Student: What is the target?

Tutor: TsaE from Desulfovibrio vulgaris, a protein involved in making the tRNA modification threonylcarbamoyladenosine.

Student: Here is the target sequence: MRFHLPGPEDTVRLGRALAKALLQIDGLRVVLLAGTLGSGKTTMTRGLVAELPGGGMAEVSSPSFNICNLYPTTPPTAHFDLYRLEGNEPDDALLDLIDEGESIILIEWAEHLPEYALPPVWLRLAWHAAGEGRIVEAHGNGAPALVALDMVAAGVPDLVQP

And here is the starting design, an 84-residue minibinder: SRYEAMLPMLNRFFDHIVTFINEGNYADADVVITVAVNVLGHMRREIEDVLEDRRPFLTDENFEILKARVYAELRRYDEEEARR

Modelled complex:
Amino acid sequence: MRFHLPGPEDTVRLGRALAKALLQIDGLRVVLLAGTLGSGKTTMTRGLVAELPGGGMAEVSSPSFNICNLYPTTPPTAHFDLYRLEGNEPDDALLDLIDEGESIILIEWAEHLPEYALPPVWLRLAWHAAGEGRIVEAHGNGAPALVALDMVAAGVPDLVQP
Amino acid sequence: SRYEAMLPMLNRFFDHIVTFINEGNYADADVVITVAVNVLGHMRREIEDVLEDRRPFLTDENFEILKARVYAELRRYDEEEARR
Repeated sequence: MRFHLPGPEDTVRLGRALAKALLQIDGLRVVLLAGTLGSGKTTMTRGLVAELPGGGMAEVSSPSFNICNLYPTTPPTAHFDLYRLEGNEPDDALLDLIDEGESIILIEWAEHLPEYALPPVWLRLAWHAAGEGRIVEAHGNGAPALVALDMVAAGVPDLVQP
Repeated sequence: SRYEAMLPMLNRFFDHIVTFINEGNYADADVVITVAVNVLGHMRREIEDVLEDRRPFLTDENFEILKARVYAELRRYDEEEARR
């Protein structure tokens, strides 16, 4: 599924729609964010976190210089950046959060995450440049992720690219 | 309208359900049934219509299984709404 995001307000709207889907769907907690620096991953994360209960108190920023940012949402949100992981094993803290299945886990530079670390259910969003704005290519693994994508599409039908 | 946006989503949910049932993946079909009713249970008439539209794509046995599960979820939804 593809979304066209003409501007940053549309990226925020995508984040809000994803938050609403995550609140309705048990079993989807891991969201993989792929794309270059400045593509819109953190902007979408702001929209997502702001829509969750407790998100109004969160200061969302890129965790590029920190391994993880924690946000006081319900469910809790952990925001990882794996830029520096390249070739190394993931931290046990990340693996433990994935296994617990309670926190929403947003993973930037998810290309560096080894396949064995992925849970059975995950959603991947990949940012690409477009002539105007961005294209987000979305892929769901597992039934909860597939239905979450359908809910996101229904929440932002004007952003869905044929 | 919101209603017009929700009906395509409901149809996609039931297309997933039919696909999973025809693959023998009843566990994933049940996940989607639960989500469809949790999110769209206020649209009972539309759920019943979309369900019946899927009859030609299933065996009679599988359709009756699907129907029983959908109505069980709708009963749970109505009971939860009555408690609010």

Where does it sit?

Tutor: Its first two helices lie against a mostly helical, largely nonpolar surface of the target, running from A143 to P157 and including the acidic D150, with Q24 and I25 alongside. Every structure and binding outcome here is a computed prediction, not a measurement.

Student: With that design as the parent sequence, is A5L+R12H+V31T predicted to improve or worsen binding?

Tutor: It worsens it greatly, leaving no reliable pose. In the parent, binder A5 just grazes target A154, R12 forms a salt bridge with target D150, and V31 rests on target A143 and P144. Losing the charge or adding a hydroxyl at a nonpolar contact could each hurt, but their effects can't be separated.

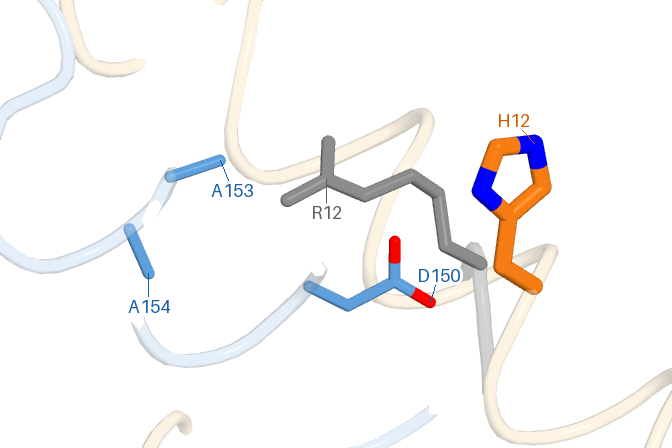
R12H near target D150, A153 and A154, with the old side chain gray, the new one orange and target residues blue. Each close-up shows one of several predicted models, with close polar atoms joined by dashes; the text follows the consensus of the predictions, so the two can differ.

Student: Is predicted binding worse or better with R12Q+V32T+N38Q?

Tutor: Much worse, and the model can't place the binder with confidence. Glutamine cannot keep the salt bridge to D150, and threonine adds polarity where binder V32 meets target V147. Binder N38 has no lasting contact to lose, so the other two are likelier causes.

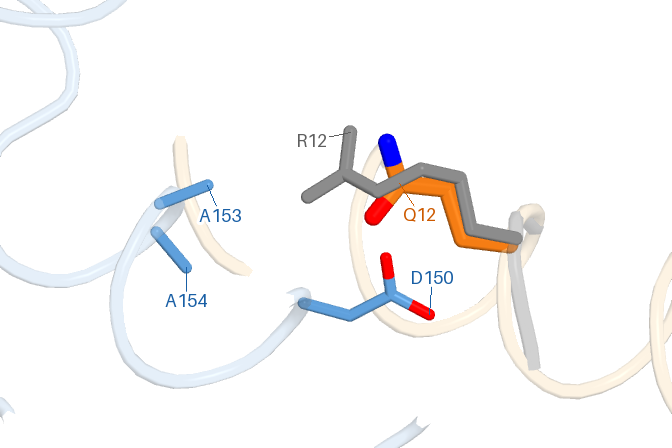
R12Q, overlaid on the parent's pose, near target D150, A153 and A154.

Student: Compare H16K+V32M+V39Q with the parent sequence: which is expected to bind more tightly?

Tutor: The parent, by far; the mutant's position is uncertain. Binder H16 hydrogen-bonds to D150, V32 touches V147, and V39 lies against target Q24 and M151. All three replacements are longer and more flexible, which may spoil a close fit, though none is isolated.

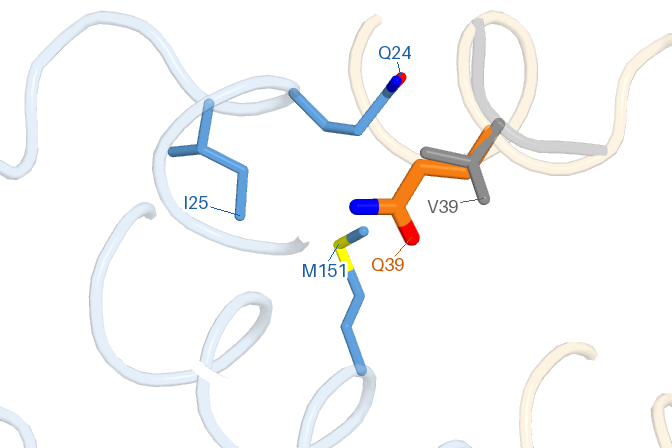
V39Q, overlaid on the parent's pose, near target Q24, I25 and M151.

Student: Which way does predicted affinity move with A5Q+F13K+N38I?

Tutor: Sharply downward, with no dependable pose. Binder F13 sits centrally, against target V147, D150 and M151. Lysine might pair with D150, but it would put a charge beside two hydrophobic side chains. That is my main suspect, although the peripheral substitutions could contribute.

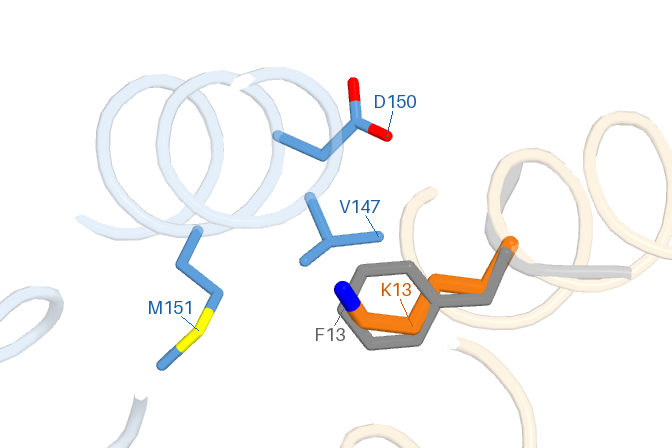
F13K, overlaid on the parent's pose, near target V147, D150 and M151.

Student: Does V31S alone improve or worsen modelled binding?

Tutor: It worsens it badly, and no clear binding arrangement emerges. Valine covers target A143 and P144, whose side chains offer no hydrogen-bonding partner. Serine is smaller and polar, so I infer that this patch needs nonpolar cover.

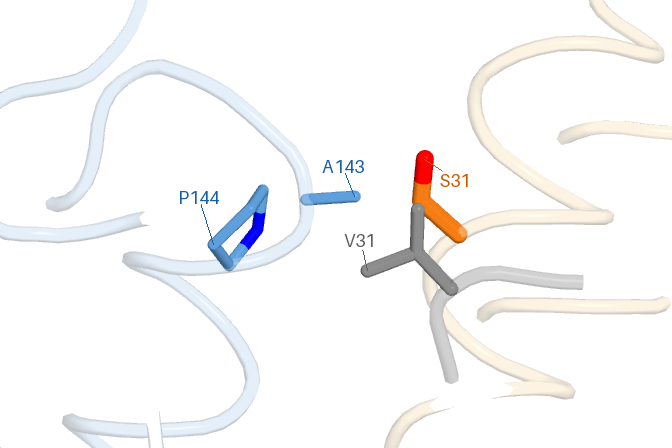
V31S near target A143 and P144.

Student: Is binding expected to be worse or better with R12Y?

Tutor: Far worse, with no trustworthy pose. Arginine both lies against D150 and complements its charge. Tyrosine is neutral and rigid, so either the lost charge or the ring's shape could be responsible.

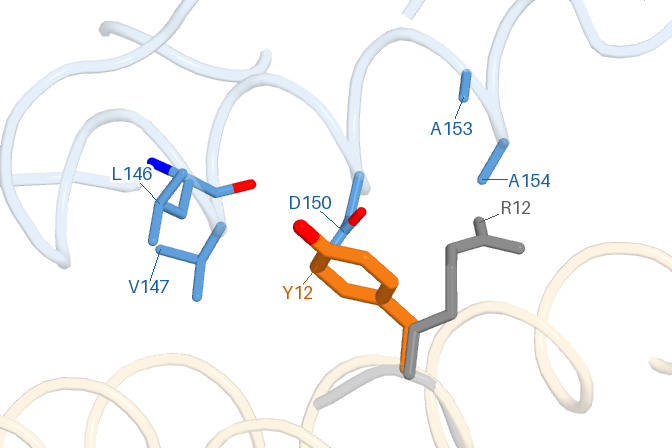
R12Y, overlaid on the parent's pose, near target L146, D150 and A154.

Student: Between H16Y and the parent sequence, which is the tighter predicted binder?

Tutor: The parent, by a clear margin. Tyrosine keeps a hydrogen bond to D150 and adds packing against it and target L146, so the contacts don't explain the loss. Perhaps histidine's smaller ring simply fits better.

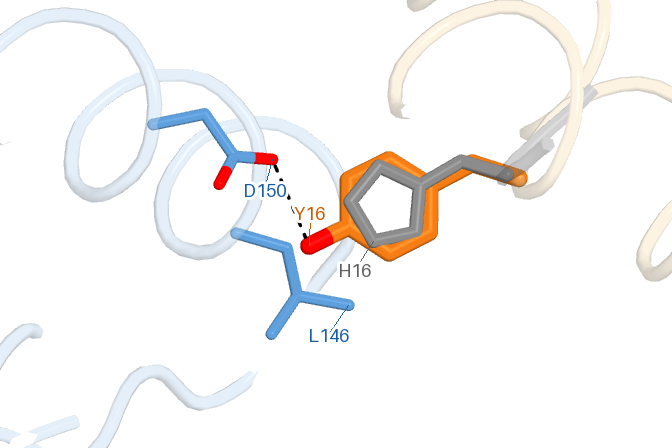
H16Y near target L146 and D150.

Student: Where does computed affinity go with V31F?

Tutor: Strongly upward, and this mutant becomes the parent sequence. Phenylalanine on the binder's second helix touches the same target residues as valine, A143 and P144. Its broad ring probably covers them more fully, which agrees with the result for the small, polar serine.

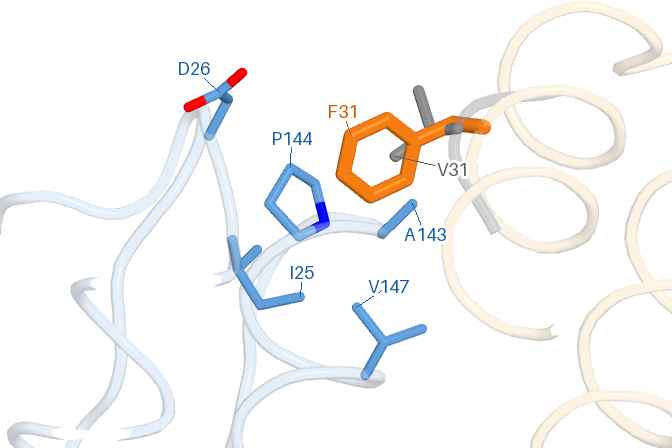
V31F near target I25, A143, P144 and V147.

Student: On top of that, is P8T+L40A+M43H predicted to improve or worsen binding?

Tutor: It improves it, so all three join F31 in the parent sequence. None of these binder positions touches the target consistently, before or after, so contacts offer no explanation. Removing a proline might steady the first helix, but no substitution can be credited alone.

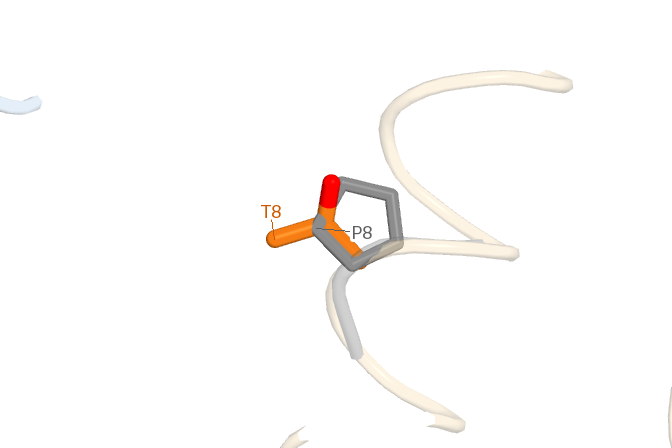
P8T on the binder, with no target residue close enough to be drawn.

Student: Is modelled binding worse or better with M9R+R12G+D28E?

Tutor: Much worse, with no convincing placement. Binder M9 nestles against target D150, M151 and A154, and D28 meets A143. In this parent, R12 lies against target M1 and D150, without the earlier salt bridge. The mutant charges a mostly nonpolar contact, strips R12 of its side chain and lengthens D28; any of these could matter.

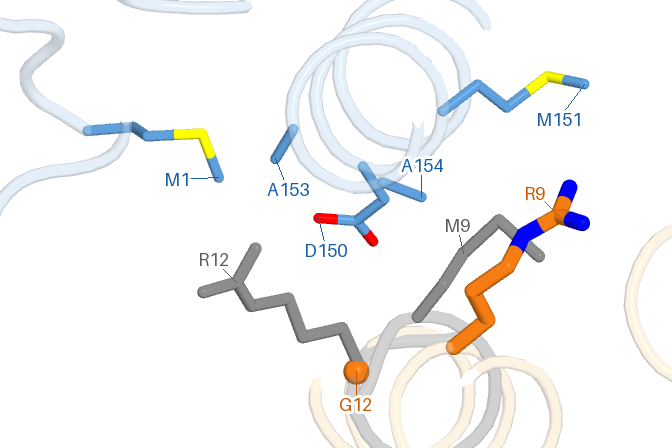
M9R+R12G near target M1, D150, M151 and A154.

Student: Compare D28I with the parent sequence: which is predicted to hold the target more tightly?

Tutor: The parent, by a wide margin; the mutant finds no secure pose. Isoleucine might seem a natural neighbor for target A143, so that contact doesn't explain it. Aspartate may suit the early part of the second helix, or the branched replacement may crowd the site.

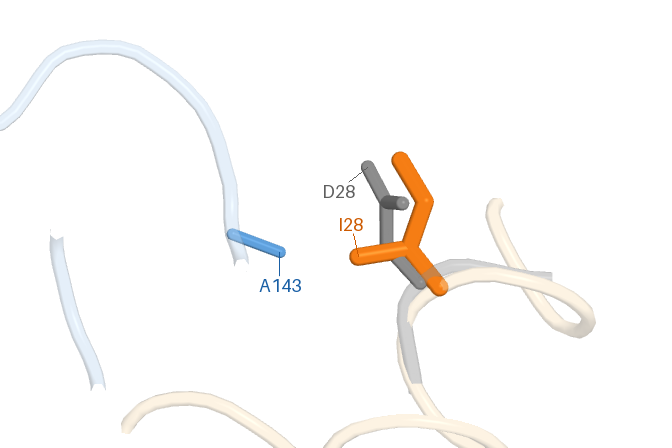
D28I, overlaid on the parent's pose, near target A143.

Student: Which direction does predicted affinity take with F31V?

Tutor: Steeply downward. Valine keeps target P144 but loses A143, and binder V35 loses its contact with target I25. This reversal supports the idea that the ring matters, even with the other retained substitutions present, and may help seat the whole helix.

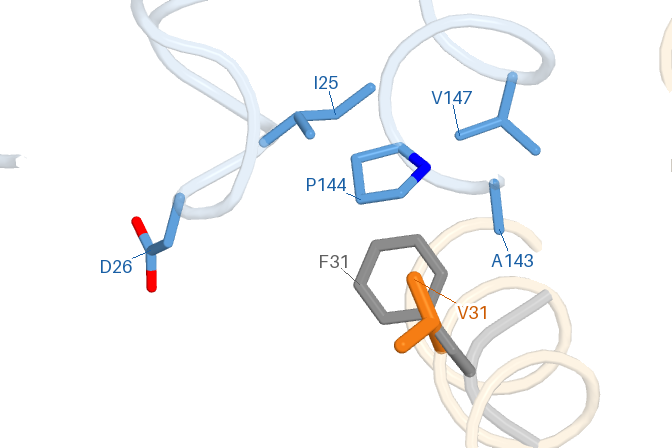
F31V near target I25, A143, P144 and V147.

Student: Does M9S+F20V+V35P improve or worsen expected binding?

Tutor: It worsens it severely, and the pose becomes unreliable. Serine shortens the side chain reaching D150, M151 and A154, while valine removes the binder ring resting on A143. Proline could distort the second helix where V35 meets I25 and V147. Their shares are unknown.

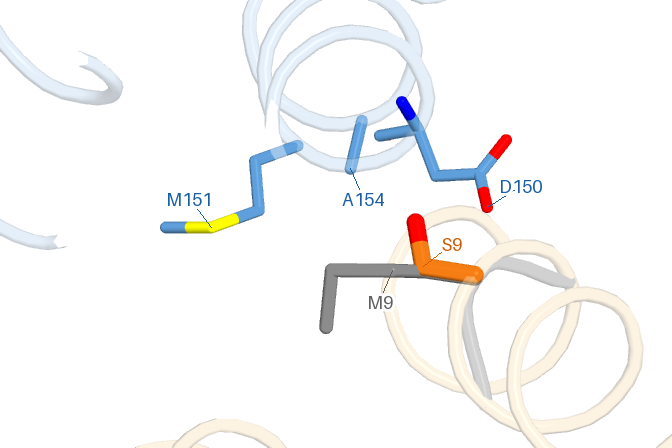
M9S, overlaid on the parent's pose, near target D150, M151 and A154.

Student: Is predicted binding worse or better with A5R?

Tutor: Far worse. In this parent, alanine fits against target A154 and P157; arginine keeps only P157. Binder M9 also loses D150 and V39 loses M151, although R12 regains its salt bridge. The long side chain seems to shift the binder, and the salt bridge doesn't compensate.

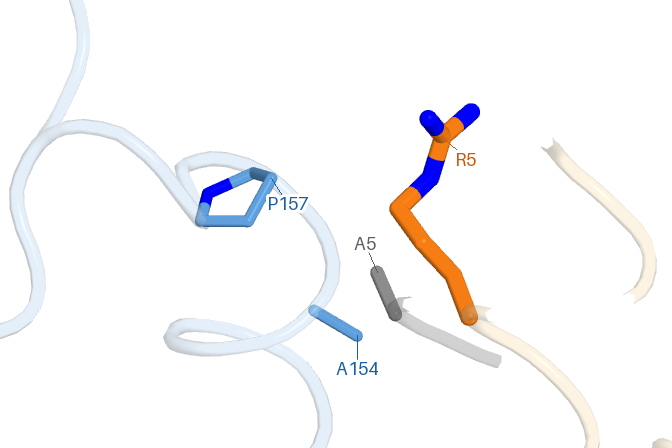
A5R near target A154 and P157.

Student: Set F13V+H16V+V39Q against the parent sequence: which binds more tightly in the predictions?

Tutor: The parent, by a lot; the mutant cannot be placed reliably. The central F13 shrinks, and valine cannot make the hydrogen bond to D150 from H16, which in this parent also touches L146. Glutamine brings polarity to V39's contact with M151. Each is a plausible cost.

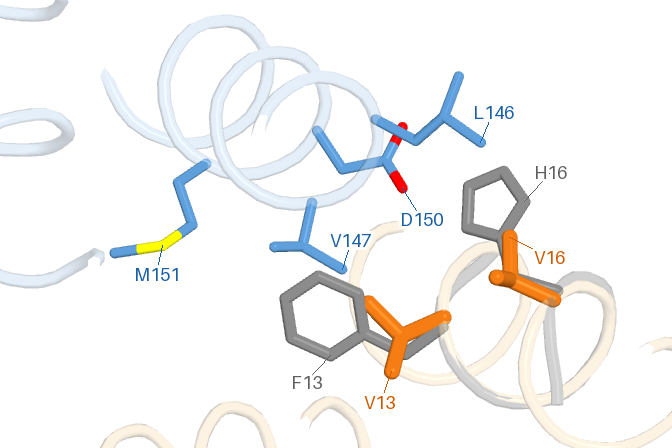
F13V+H16V, overlaid on the parent's pose, near target L146, V147, D150 and M151.

Student: Which way does modelled affinity move with H16Q?

Tutor: Far downward, leaving the pose in doubt. Glutamine can donate a hydrogen bond, but lacks the ring that lies against L146. Since tyrosine also falls short, I infer that histidine's particular size and geometry matter, beyond the ability to bond with D150.

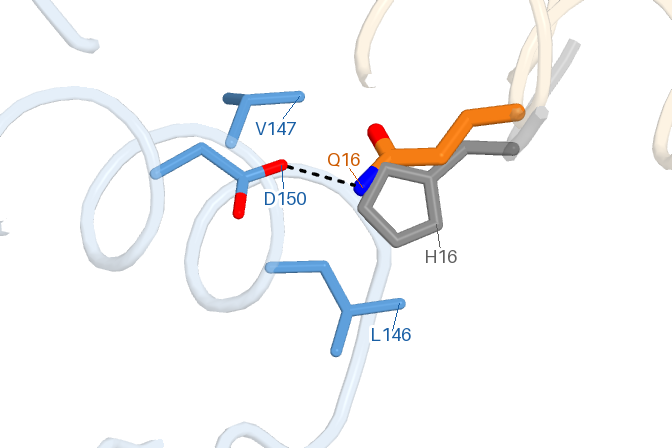
H16Q near target L146, V147 and D150.

Student: Is F13L predicted to improve or worsen binding?

Tutor: It worsens it greatly. Leucine retains V147 but no longer reaches D150 or M151. Binder A5 also loses A154 and P157, and M9 loses A154. Hydrophobicity alone seems insufficient: the ring's reach probably keeps that end of the first helix seated.

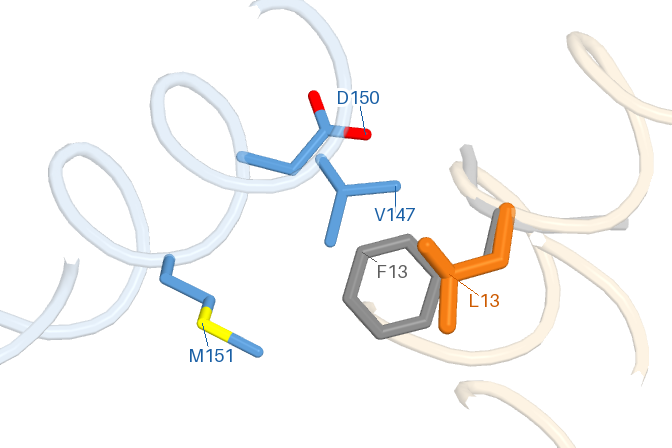
F13L near target V147, D150 and M151.

Student: Which design comes out best overall?

Tutor: The one carrying P8T+V31F+L40A+M43H, with a confidently modelled interface and far better predicted binding than the start.

Its sequence is: SRYEAMLTMLNRFFDHIVTFINEGNYADADFVITVAVNVAGHHRREIEDVLEDRRPFLTDENFEILKARVYAELRRYDEEEARR

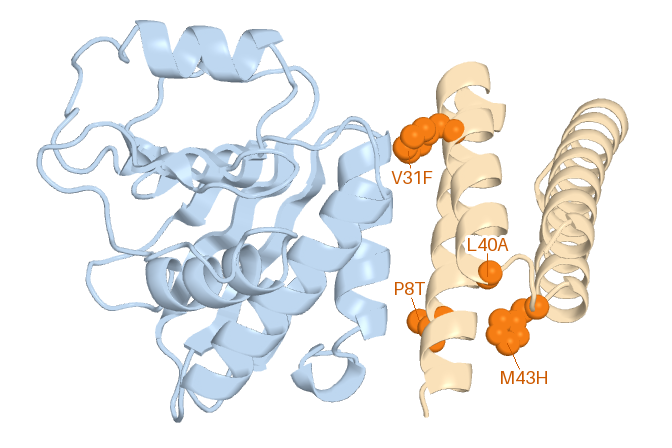
The whole final complex, with the target pale blue, the binder pale orange and side chains that differ from the start as orange spheres.

Student: So what does this target want from a binder?

Tutor: The predictions favor two aromatic anchors: binder F31 over target A143 and P144, and F13 across V147, D150 and M151. Around target D150 they favor histidine at binder position 16 and arginine at 12, though a salt bridge is not required. They also favor a small alanine at 5, facing A154 and P157, and aspartate over isoleucine at 28.

Binder M9, F20, V32, V35 and V39 supply the surrounding nonpolar contacts, but they change only in combinations, so their individual needs are less certain. T8, A40 and H43 help as a group, from outside the interface.

The predictions argue against shrinking either anchor, putting polar groups on the nonpolar patches, or placing a long, charged side chain at 5. They also warn against assuming that an extra contact, or a similar kind of side chain, will make up for a change in shape.